# Designing a nanobody against a bacterial nucleotidyltransferase domain

One glutamate gives this site its character. It sits on a target helix among several arginines, so a binder that reaches it meets a negative charge in mostly positive surroundings. Close by, the surface turns greasier, with leucine, valine and alanine.

The target is a polymerase beta nucleotidyltransferase domain-containing protein from bacteria, and the binder is a nanobody. Every structure and every verdict below was computed, not measured, so whether any of these designs really binds is unknown.

Target sequence: MEPLDQAIEVIETALGTDRIRVERIILFGSRARGEEHSDSDWDLYVLVDRDLPFSHKRRLITLIKRELARRRIPNDVIIASLTRFEQFKDHPSHLAHAIAEEGIPVR

Starting nanobody: QVQLVETGGGLVQPGGSLRLSCTASGFDFSSSIMTWYRQAPGKQRELVAVIFTDPSNTNYTDSVRGRFTISRDNTKNMVYLQMNSLKPEDTAVYYCNVKRPTSWGQGTQVTVSS

Co-folded model of the target and the binder:
Amino acid sequence: MEPLDQAIEVIETALGTDRIRVERIILFGSRARGEEHSDSDWDLYVLVDRDLPFSHKRRLITLIKRELARRRIPNDVIIASLTRFEQFKDHPSHLAHAIAEEGIPVR
Amino acid sequence: QVQLVETGGGLVQPGGSLRLSCTASGFDFSSSIMTWYRQAPGKQRELVAVIFTDPSNTNYTDSVRGRFTISRDNTKNMVYLQMNSLKPEDTAVYYCNVKRPTSWGQGTQVTVSS
């Protein structure tokens, strides 16, 4: 199974246990720009159905990163609400803008 | 062929305990995420607990957190669900599941009733 498919499975499982719906997953960074090498991170922007407190996001990201590290899948995972992404995607200094411009939907 | 067989269900009084077991075969168990689901009568199947390939890496739905413990034994290809402080709301058929390749067991009935 390809690293991207494994990462998606891990993300959806972790969030699904907390009954958080994954609306979209967007690949960004060097792999989205075609500038990657074999050990480049899988940079994944995970859009969910609600705002989550920072501590809740940190716990979920910890579960995800622990599993991906064991699988030796280098990664950076960001969780944000779809509503906030839509609000800020046209603001040039916001990360959501970069994701909207060069990100590739993978889920 | 992938096979998942759940055992350990039964009738128990509120506050009681049960331990469910899932015997797995036909796939690379130690490299697989394993989950327990349950389905109560008239309800959709819901995720209860997950154990990742690191056995210390687990997560639970809020209604069972602190009462249920998922574990695995990679030498025996077994997944367990220790269920303590059982409530009538825990009454359901419990299923063991693997996503890659997707497979379900036939389930084991847990009934919590006085």
């Amino acid at each position: 199974m390809e690293p991207l498919d494994q990462a998606i499975e891990v993300i959806e499982t972790a969030l699904g246990t907390d009954r958080i719906r994954v609306e979209r997953i967007i690949l960004f960074g060097s792999r989205a720009r075609g500038e990657e090498h074999s050990d480049s991170d899988w940079d994944l922007y995970v859009l969910v159905d609600r705002d989550l407190p920072f501590s809740h996001k940190r716990r979920l990201i910890t579960l995800i990163k622990r599993e991906l590290a064991r699988r030796r899948i280098p990664n950076d995972v960001i969780i944000a609400s779809l509503t906030r992404f839509e609000q800020f995607k046209d603001h040039p200094s916001h990360l959501a803008h970069a994701i909207a411009e060069e990100g590739i939907p993978v889920r | 062929q992938v096979q998942l067989v759940e055992t350990g269900g039964g009738l128990v009084q509120p506050g009681g305990s049960l331990r469910l077991s899932c015997t797995a075969s036909g796939f690379d168990f130690s490299s697989s995420i394993m989950t327990w689901y349950r389905q109560a009568p008239g309800k959709q199947r819901e995720l209860v607990a997950v154990i990742f390939t690191d056995p210390s890496n687990t997560n639970y739905t809020d209604s069972v957190r602190g009462r249920f413990t998922i574990s695995r034994d990679n030498t025996k290809n077994m997944v367990y669900l220790q269920m303590n402080s059982l409530k009538p709301e825990d009454t359901a058929v419990y299923y063991c599941n693997v996503k890659r390749p997707t497979s379900w067991g036939q389930g084991t009935q847990v009934t919590v009733s006085s």

Numbering simply counts along each chain as shown. The glutamate is the target's Glu67, with Arg66, Arg70 and Arg71 nearby. In the starting model, the binder's Thr53 hydrogen-bonded to Glu67, while its Ile33 lay against the target's Glu9 and Val10. Binder residues Leu47 and Val50 covered the target's Thr17, and binder Arg65 formed a salt bridge with target Asp18. This design was the first baseline.

## Phenylalanine 52 to leucine, serine 56 to arginine

Both residues sit in CDR2. Phe52 rested on the target's Ala14 and Glu67, while Ser56 only grazed Arg66. The paired swap was predicted to weaken binding to the target by a wide margin, so the baseline stayed. The model settled on no trustworthy interface, leaving the new contacts unknown. An added arginine near Arg66 may have been unwelcome, but the pair can't be separated.

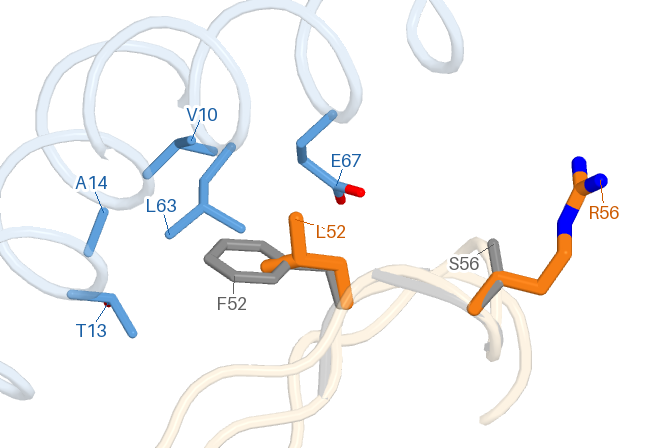
Phenylalanine 52 to leucine and serine 56 to arginine, old side chains gray and new ones orange, laid onto the earlier pose beside the target's Val10, Ala14, Leu63 and Glu67 in blue. Throughout, dashed lines are the polar contacts of just the one model drawn; some don't hold up in repeat predictions, and the text doesn't count them.

## Asparagine 59 to threonine

Asn59, also in CDR2, hydrogen-bonded to the target's Asp18 and Arg59 and lay against Thr17 and Leu63. If this variant were tested, the prediction was that it should come out far behind the baseline, which therefore remained in place. No dependable pose emerged. Threonine is smaller and lacks the amide, so it may have been unable to replace those polar contacts in this version of the binder.

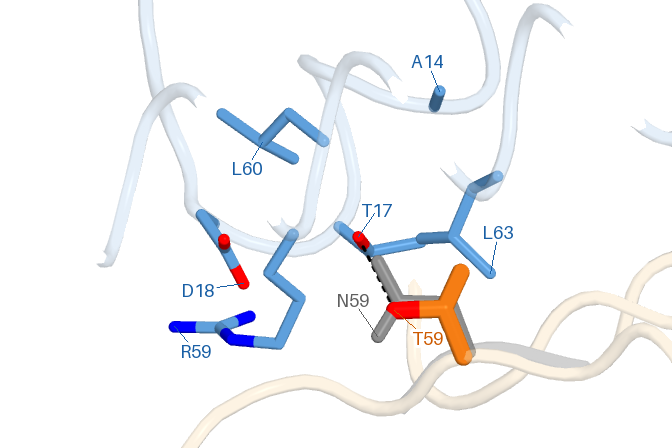
Asparagine 59 to threonine, near the target's Thr17, Asp18, Arg59 and Leu63.

## Phenylalanine 52 to asparagine, asparagine 59 to proline

This variant changed the aromatic contact with Ala14 and Glu67 together with the polar one to Asp18 and Arg59. The pair was predicted to render the binder less potent at binding the target, and the baseline carried on. The new interface could not be modelled with confidence. Proline's side chain cannot hydrogen-bond, which may have hurt, though asparagine 52 could equally be to blame.

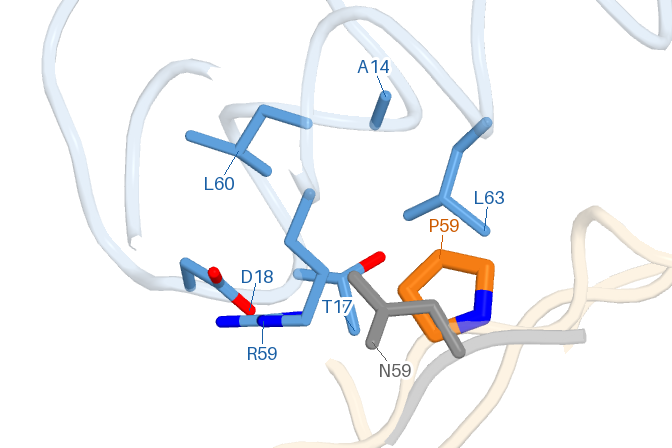
Asparagine 59 to proline, laid onto the earlier pose near the target's Asp18, Arg59 and Leu63.

## Phenylalanine 52 to methionine, asparagine 57 to tyrosine

Phe52 still covered Ala14 and Glu67. Asn57, further along CDR2, hydrogen-bonded to the backbone of the target's Leu63 and leaned on Arg66. Together the swaps were predicted to weaken binding to the target greatly, and neither was kept. With no reliable pose, the contacts offer no explanation. Tyrosine's extra bulk is one possible cause, but this variant cannot isolate it.

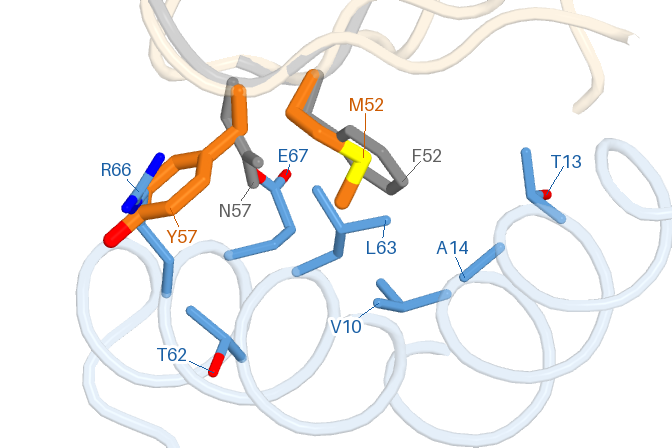
Phenylalanine 52 to methionine and asparagine 57 to tyrosine, laid onto the earlier pose by the target's Ala14, Leu63, Arg66 and Glu67.

## Phenylalanine 52 to methionine, lysine 99 to asparagine

Here methionine 52 came with a change in CDR3, where Lys99 hardly reached the target's Glu9. If tested, this variant should, by the prediction, come out ahead of the baseline, and it became the new one. Met52 kept its contact with Glu67 but no longer rested on Ala14, and Asn99 still only skimmed Glu9. Those contacts don't explain the gain, and the two swaps share it.

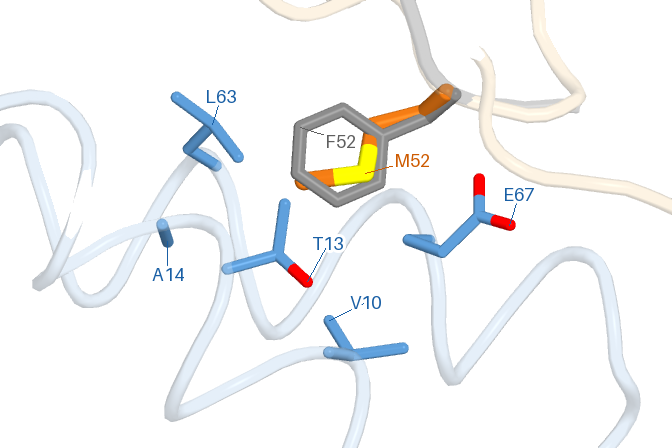
Phenylalanine 52 to methionine, beside the target's Val10, Ala14, Leu63 and Glu67.

## Threonine 53 to asparagine, aspartate 54 to glutamate

Thr53 bonded to Glu67 through both its backbone and its side chain. In the new baseline, its neighbor Asp54 formed a salt bridge with the target's Arg66 and lay against Arg70. The double swap was predicted to render the binder far less potent at binding the target, so the baseline held. No clear interface was recovered. Glutamate keeps the negative charge, so charge alone doesn't account for the loss; its greater length may matter, as may the change at 53.

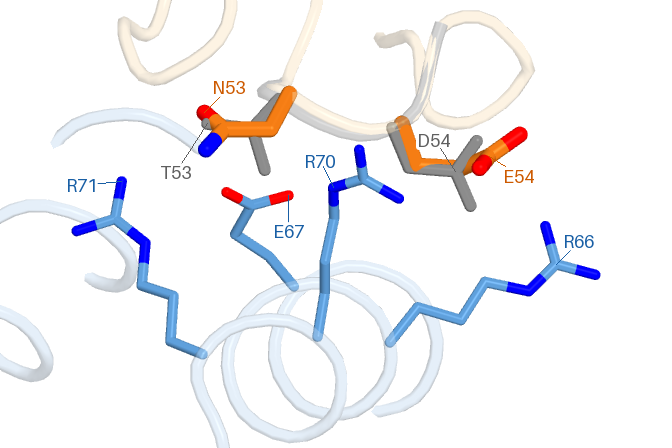
Threonine 53 to asparagine and aspartate 54 to glutamate, facing the target's Arg66, Glu67, Arg70 and Arg71.

## Asparagine 59 to threonine, on the methionine 52 and asparagine 99 background

The same swap was now tried on a different baseline. Asn59 bonded to Asp18, Arg59 and the backbone of Ala14, and also touched Thr17 and Leu63. This time the swap was predicted to strengthen binding to the target by a large margin, and it was carried forward.

Thr59 itself kept only Leu63. Elsewhere, binder Thr61 gained hydrogen bonds to Asp18, and the backbone of binder Gln44 gained one to target Arg19, while binder Arg65 lost its salt bridge with Asp18. The smaller side chain may have let its neighbors resettle. Why it suited this background and not the first is unclear.

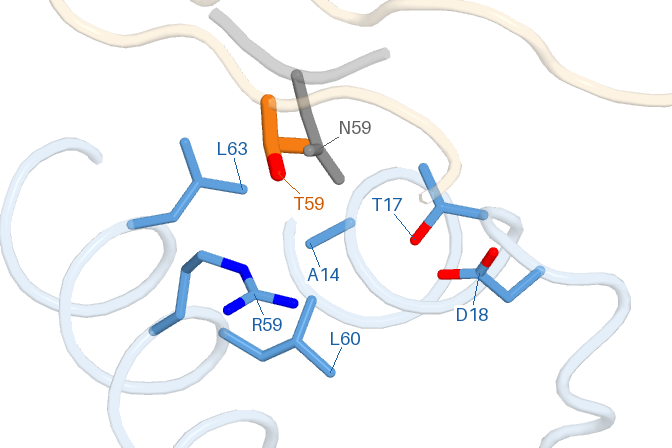
Asparagine 59 to threonine on the later background, near the target's Ala14, Asp18, Arg59 and Leu63.

## Threonine 35 to valine, asparagine 57 to arginine

Thr35, in CDR1, made slight contact with the target's Thr13. Asn57 bonded to the backbone of Leu63 and lay against Leu63 and Arg66. If tested, this variant should, by the prediction, come out far behind the baseline, which stayed as it was. The modelled interface was too uncertain to read. A positive charge beside Arg66 is a plausible problem, though valine 35 came along with it.

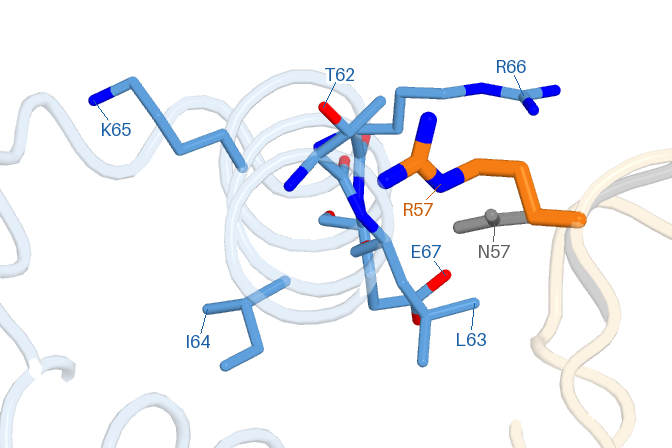
Asparagine 57 to arginine, laid onto the earlier pose near the target's Leu63, Arg66 and Glu67.

## Serine 56 to tyrosine, threonine 59 to aspartate

Ser56 now hydrogen-bonded to Arg66, and Thr59 touched Leu63. The pair was predicted to render the binder less potent at binding the target, and was dropped. Asp59 did gain a salt bridge with Arg59 and stayed against Leu63, but Tyr56 merely brushed Arg66. The lost bond from Ser56 may have counted against the variant; evidently the new salt bridge did not make up the difference.

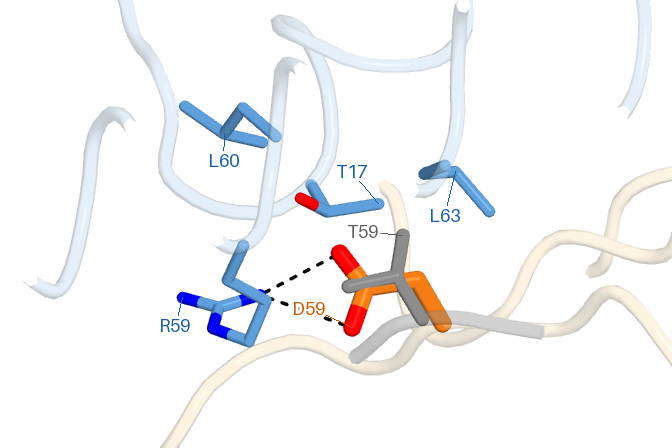
Threonine 59 to aspartate, near the target's Arg59, Leu60 and Leu63.

## Aspartate 54 to phenylalanine, threonine 59 to asparagine

Asp54 held its salt bridge with Arg66 and its contact with Arg70, while Thr59 rested on Leu63. These swaps together were predicted to weaken binding to the target severely, so the baseline was unchanged. Asn59 recovered its bonds to Asp18, Arg59 and the backbone of Ala14, and Phe54 lay on Arg66 and Arg70. Losing a negative charge among arginines may have cost more than those contacts returned, but the swaps were not tested apart.

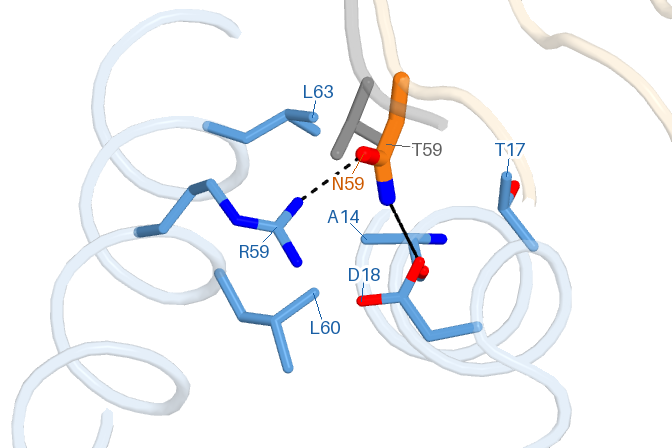
Threonine 59 to asparagine, near the target's Ala14, Asp18, Arg59 and Leu63.

## Threonine 58 to methionine

Thr58 made only marginal contact with the target's Leu63. If tested, this variant should, by the prediction, come out level with the baseline, and it was not adopted. Met58 touched Leu63 just as lightly, which fits a position with little influence on the interface.

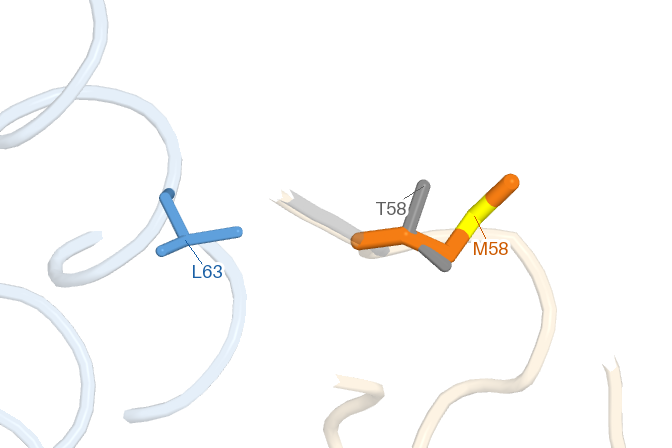
Threonine 58 to methionine, beside the target's Leu63.

## Asparagine 57 to leucine, threonine 58 to asparagine

Asn57 still bonded to the backbone of Leu63 and lay against Leu63 and Arg66; Thr58 remained at the edge. The pair was predicted to render the binder more potent at binding the target, and it became the new baseline. Leu57 gave up the hydrogen bond but covered Leu63, Arg66 and Glu67. Binder Met52 regained Ala14, and Asp54 lost its salt bridge with Arg66. A greasy side chain plausibly suits Leu63, though asparagine 58 arrived at the same time.

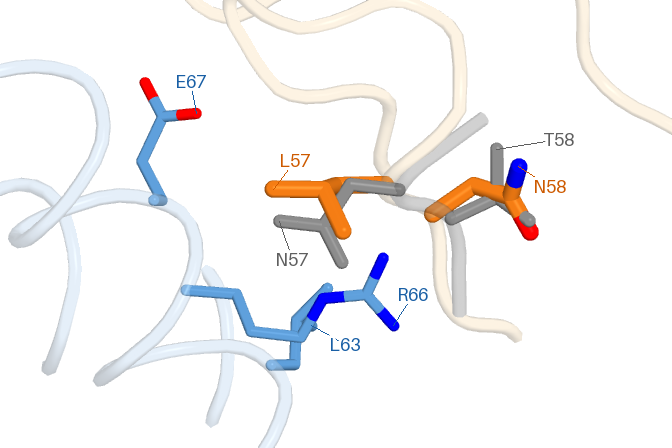
Asparagine 57 to leucine and threonine 58 to asparagine, over the target's Leu63, Arg66 and Glu67.

## Isoleucine 33 to threonine

Ile33, in CDR1, lay against the target's Glu9, Val10 and Thr13. This single swap was predicted to weaken binding to the target markedly, and the baseline stood. Thr33 gave up all three contacts for a hydrogen bond to Arg71. The likely reason is lost greasy surface, which one polar bond did not repay.

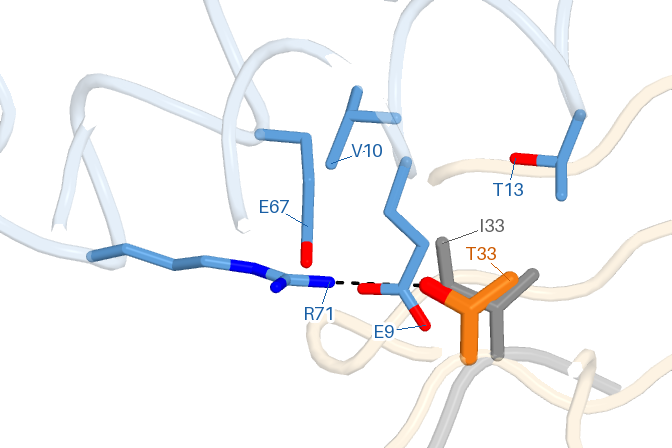
Isoleucine 33 to threonine, near the target's Glu9, Val10, Thr13 and Arg71.

## Valine 50 to tyrosine

Val50, at the start of CDR2, sat against Thr13. If tested, this variant should, by the prediction, come out far behind the baseline, which was retained. Yet Tyr50 touched more of the target: Thr13, Ala14 and Thr17, plus a hydrogen bond to the backbone of Ala14. Meanwhile Met52 lost Leu63, Gln44 lost its bond to Arg19, and binder Asp62 lost a salt bridge with Arg59. The larger ring probably disturbed its neighbors.

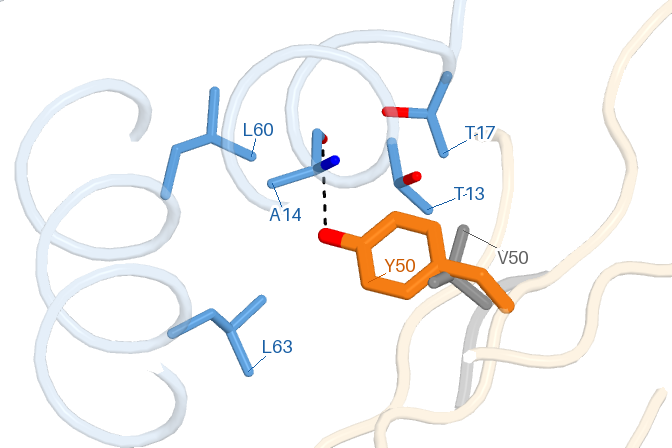
Valine 50 to tyrosine, against the target's Thr13, Ala14, Thr17 and Leu63.

## Methionine 52 to serine, aspartate 54 to histidine

Met52 now covered Val10, Ala14, Leu63 and Glu67. Asp54 bonded to Glu67 through its backbone and leaned on Arg70. The pair was predicted to render the binder much less potent at binding the target, and the baseline was kept. No pose was firm enough to interpret. Serine is too small and polar to replace methionine's greasy coverage, a likely factor, but histidine 54 may have contributed.

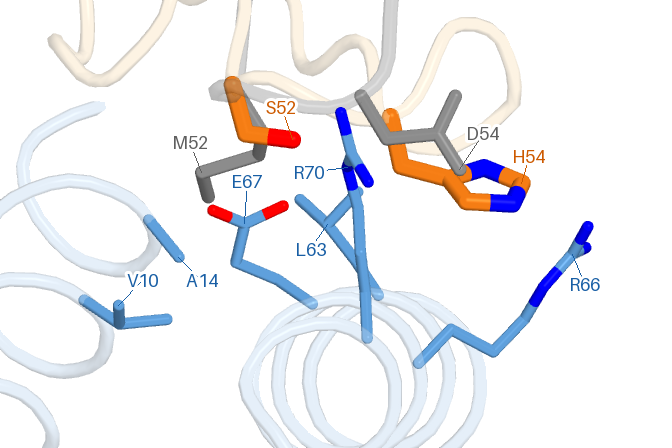
Methionine 52 to serine and aspartate 54 to histidine, laid onto the earlier pose near the target's Val10, Leu63, Glu67 and Arg70.

## Threonine 53 to isoleucine, asparagine 99 to aspartate

Thr53 still held Glu67 by backbone and side chain, and Asn99 lightly met Glu9 and Thr13. Together the swaps were predicted to weaken binding to the target, and the baseline survived. Ile53 kept the backbone bond, lost the side-chain one and rested on Arg71. Asp99 placed a second negative charge near Glu9. Either change could have hurt.

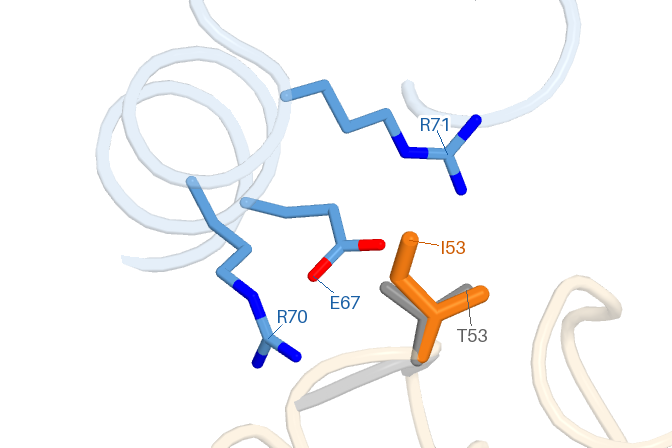
Threonine 53 to isoleucine, by the target's Glu67, Arg70 and Arg71.

## The best design

The best design overall was the baseline carrying methionine 52, leucine 57, asparagine 58, threonine 59 and asparagine 99. It was predicted to bind far better than the starting nanobody, through a confidently modelled interface.

Final nanobody: QVQLVETGGGLVQPGGSLRLSCTASGFDFSSSIMTWYRQAPGKQRELVAVIMTDPSLNTYTDSVRGRFTISRDNTKNMVYLQMNSLKPEDTAVYYCNVNRPTSWGQGTQVTVSS

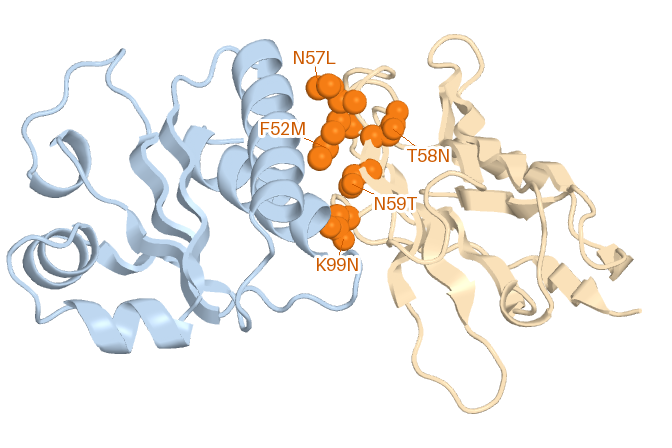
The whole final complex, with the target in pale blue, the binder in pale orange, and the side chains that differ from the start as orange spheres.

## What this target wants from a binder

The predictions favor a greasy core. Binder position 33 wants a nonpolar side chain such as isoleucine against Val10 and Thr13, and position 50 a compact one such as valine; both lessons come from single swaps. Position 52 seems to suit methionine, which reached Val10, Ala14, Leu63 and Glu67 in the final model, but it won only alongside asparagine 99 and failed alongside tyrosine 57. Leucine at 57 looks well matched to Leu63, with the caveat that asparagine 58 came with it.

Around Glu67 and the arginines, the predictions favor keeping threonine at 53 and aspartate at 54. Every replacement there lost, though always as part of a pair. Position 59 depends on its surroundings: threonine did badly in the starting binder and very well once 52 and 99 had changed. A swap that fails once may deserve another try on a new background.

What to avoid, as far as these predictions go, is a bulky ring at 50 or a polar side chain at 33. Less certainly, it also seems wise to avoid extra positive charge near Arg66 and extra negative charge near Glu9. Finally, more contacts did not always mean a better prediction: tyrosine 50 gained several and fell far behind, while threonine 59 lost several of its own and moved far ahead.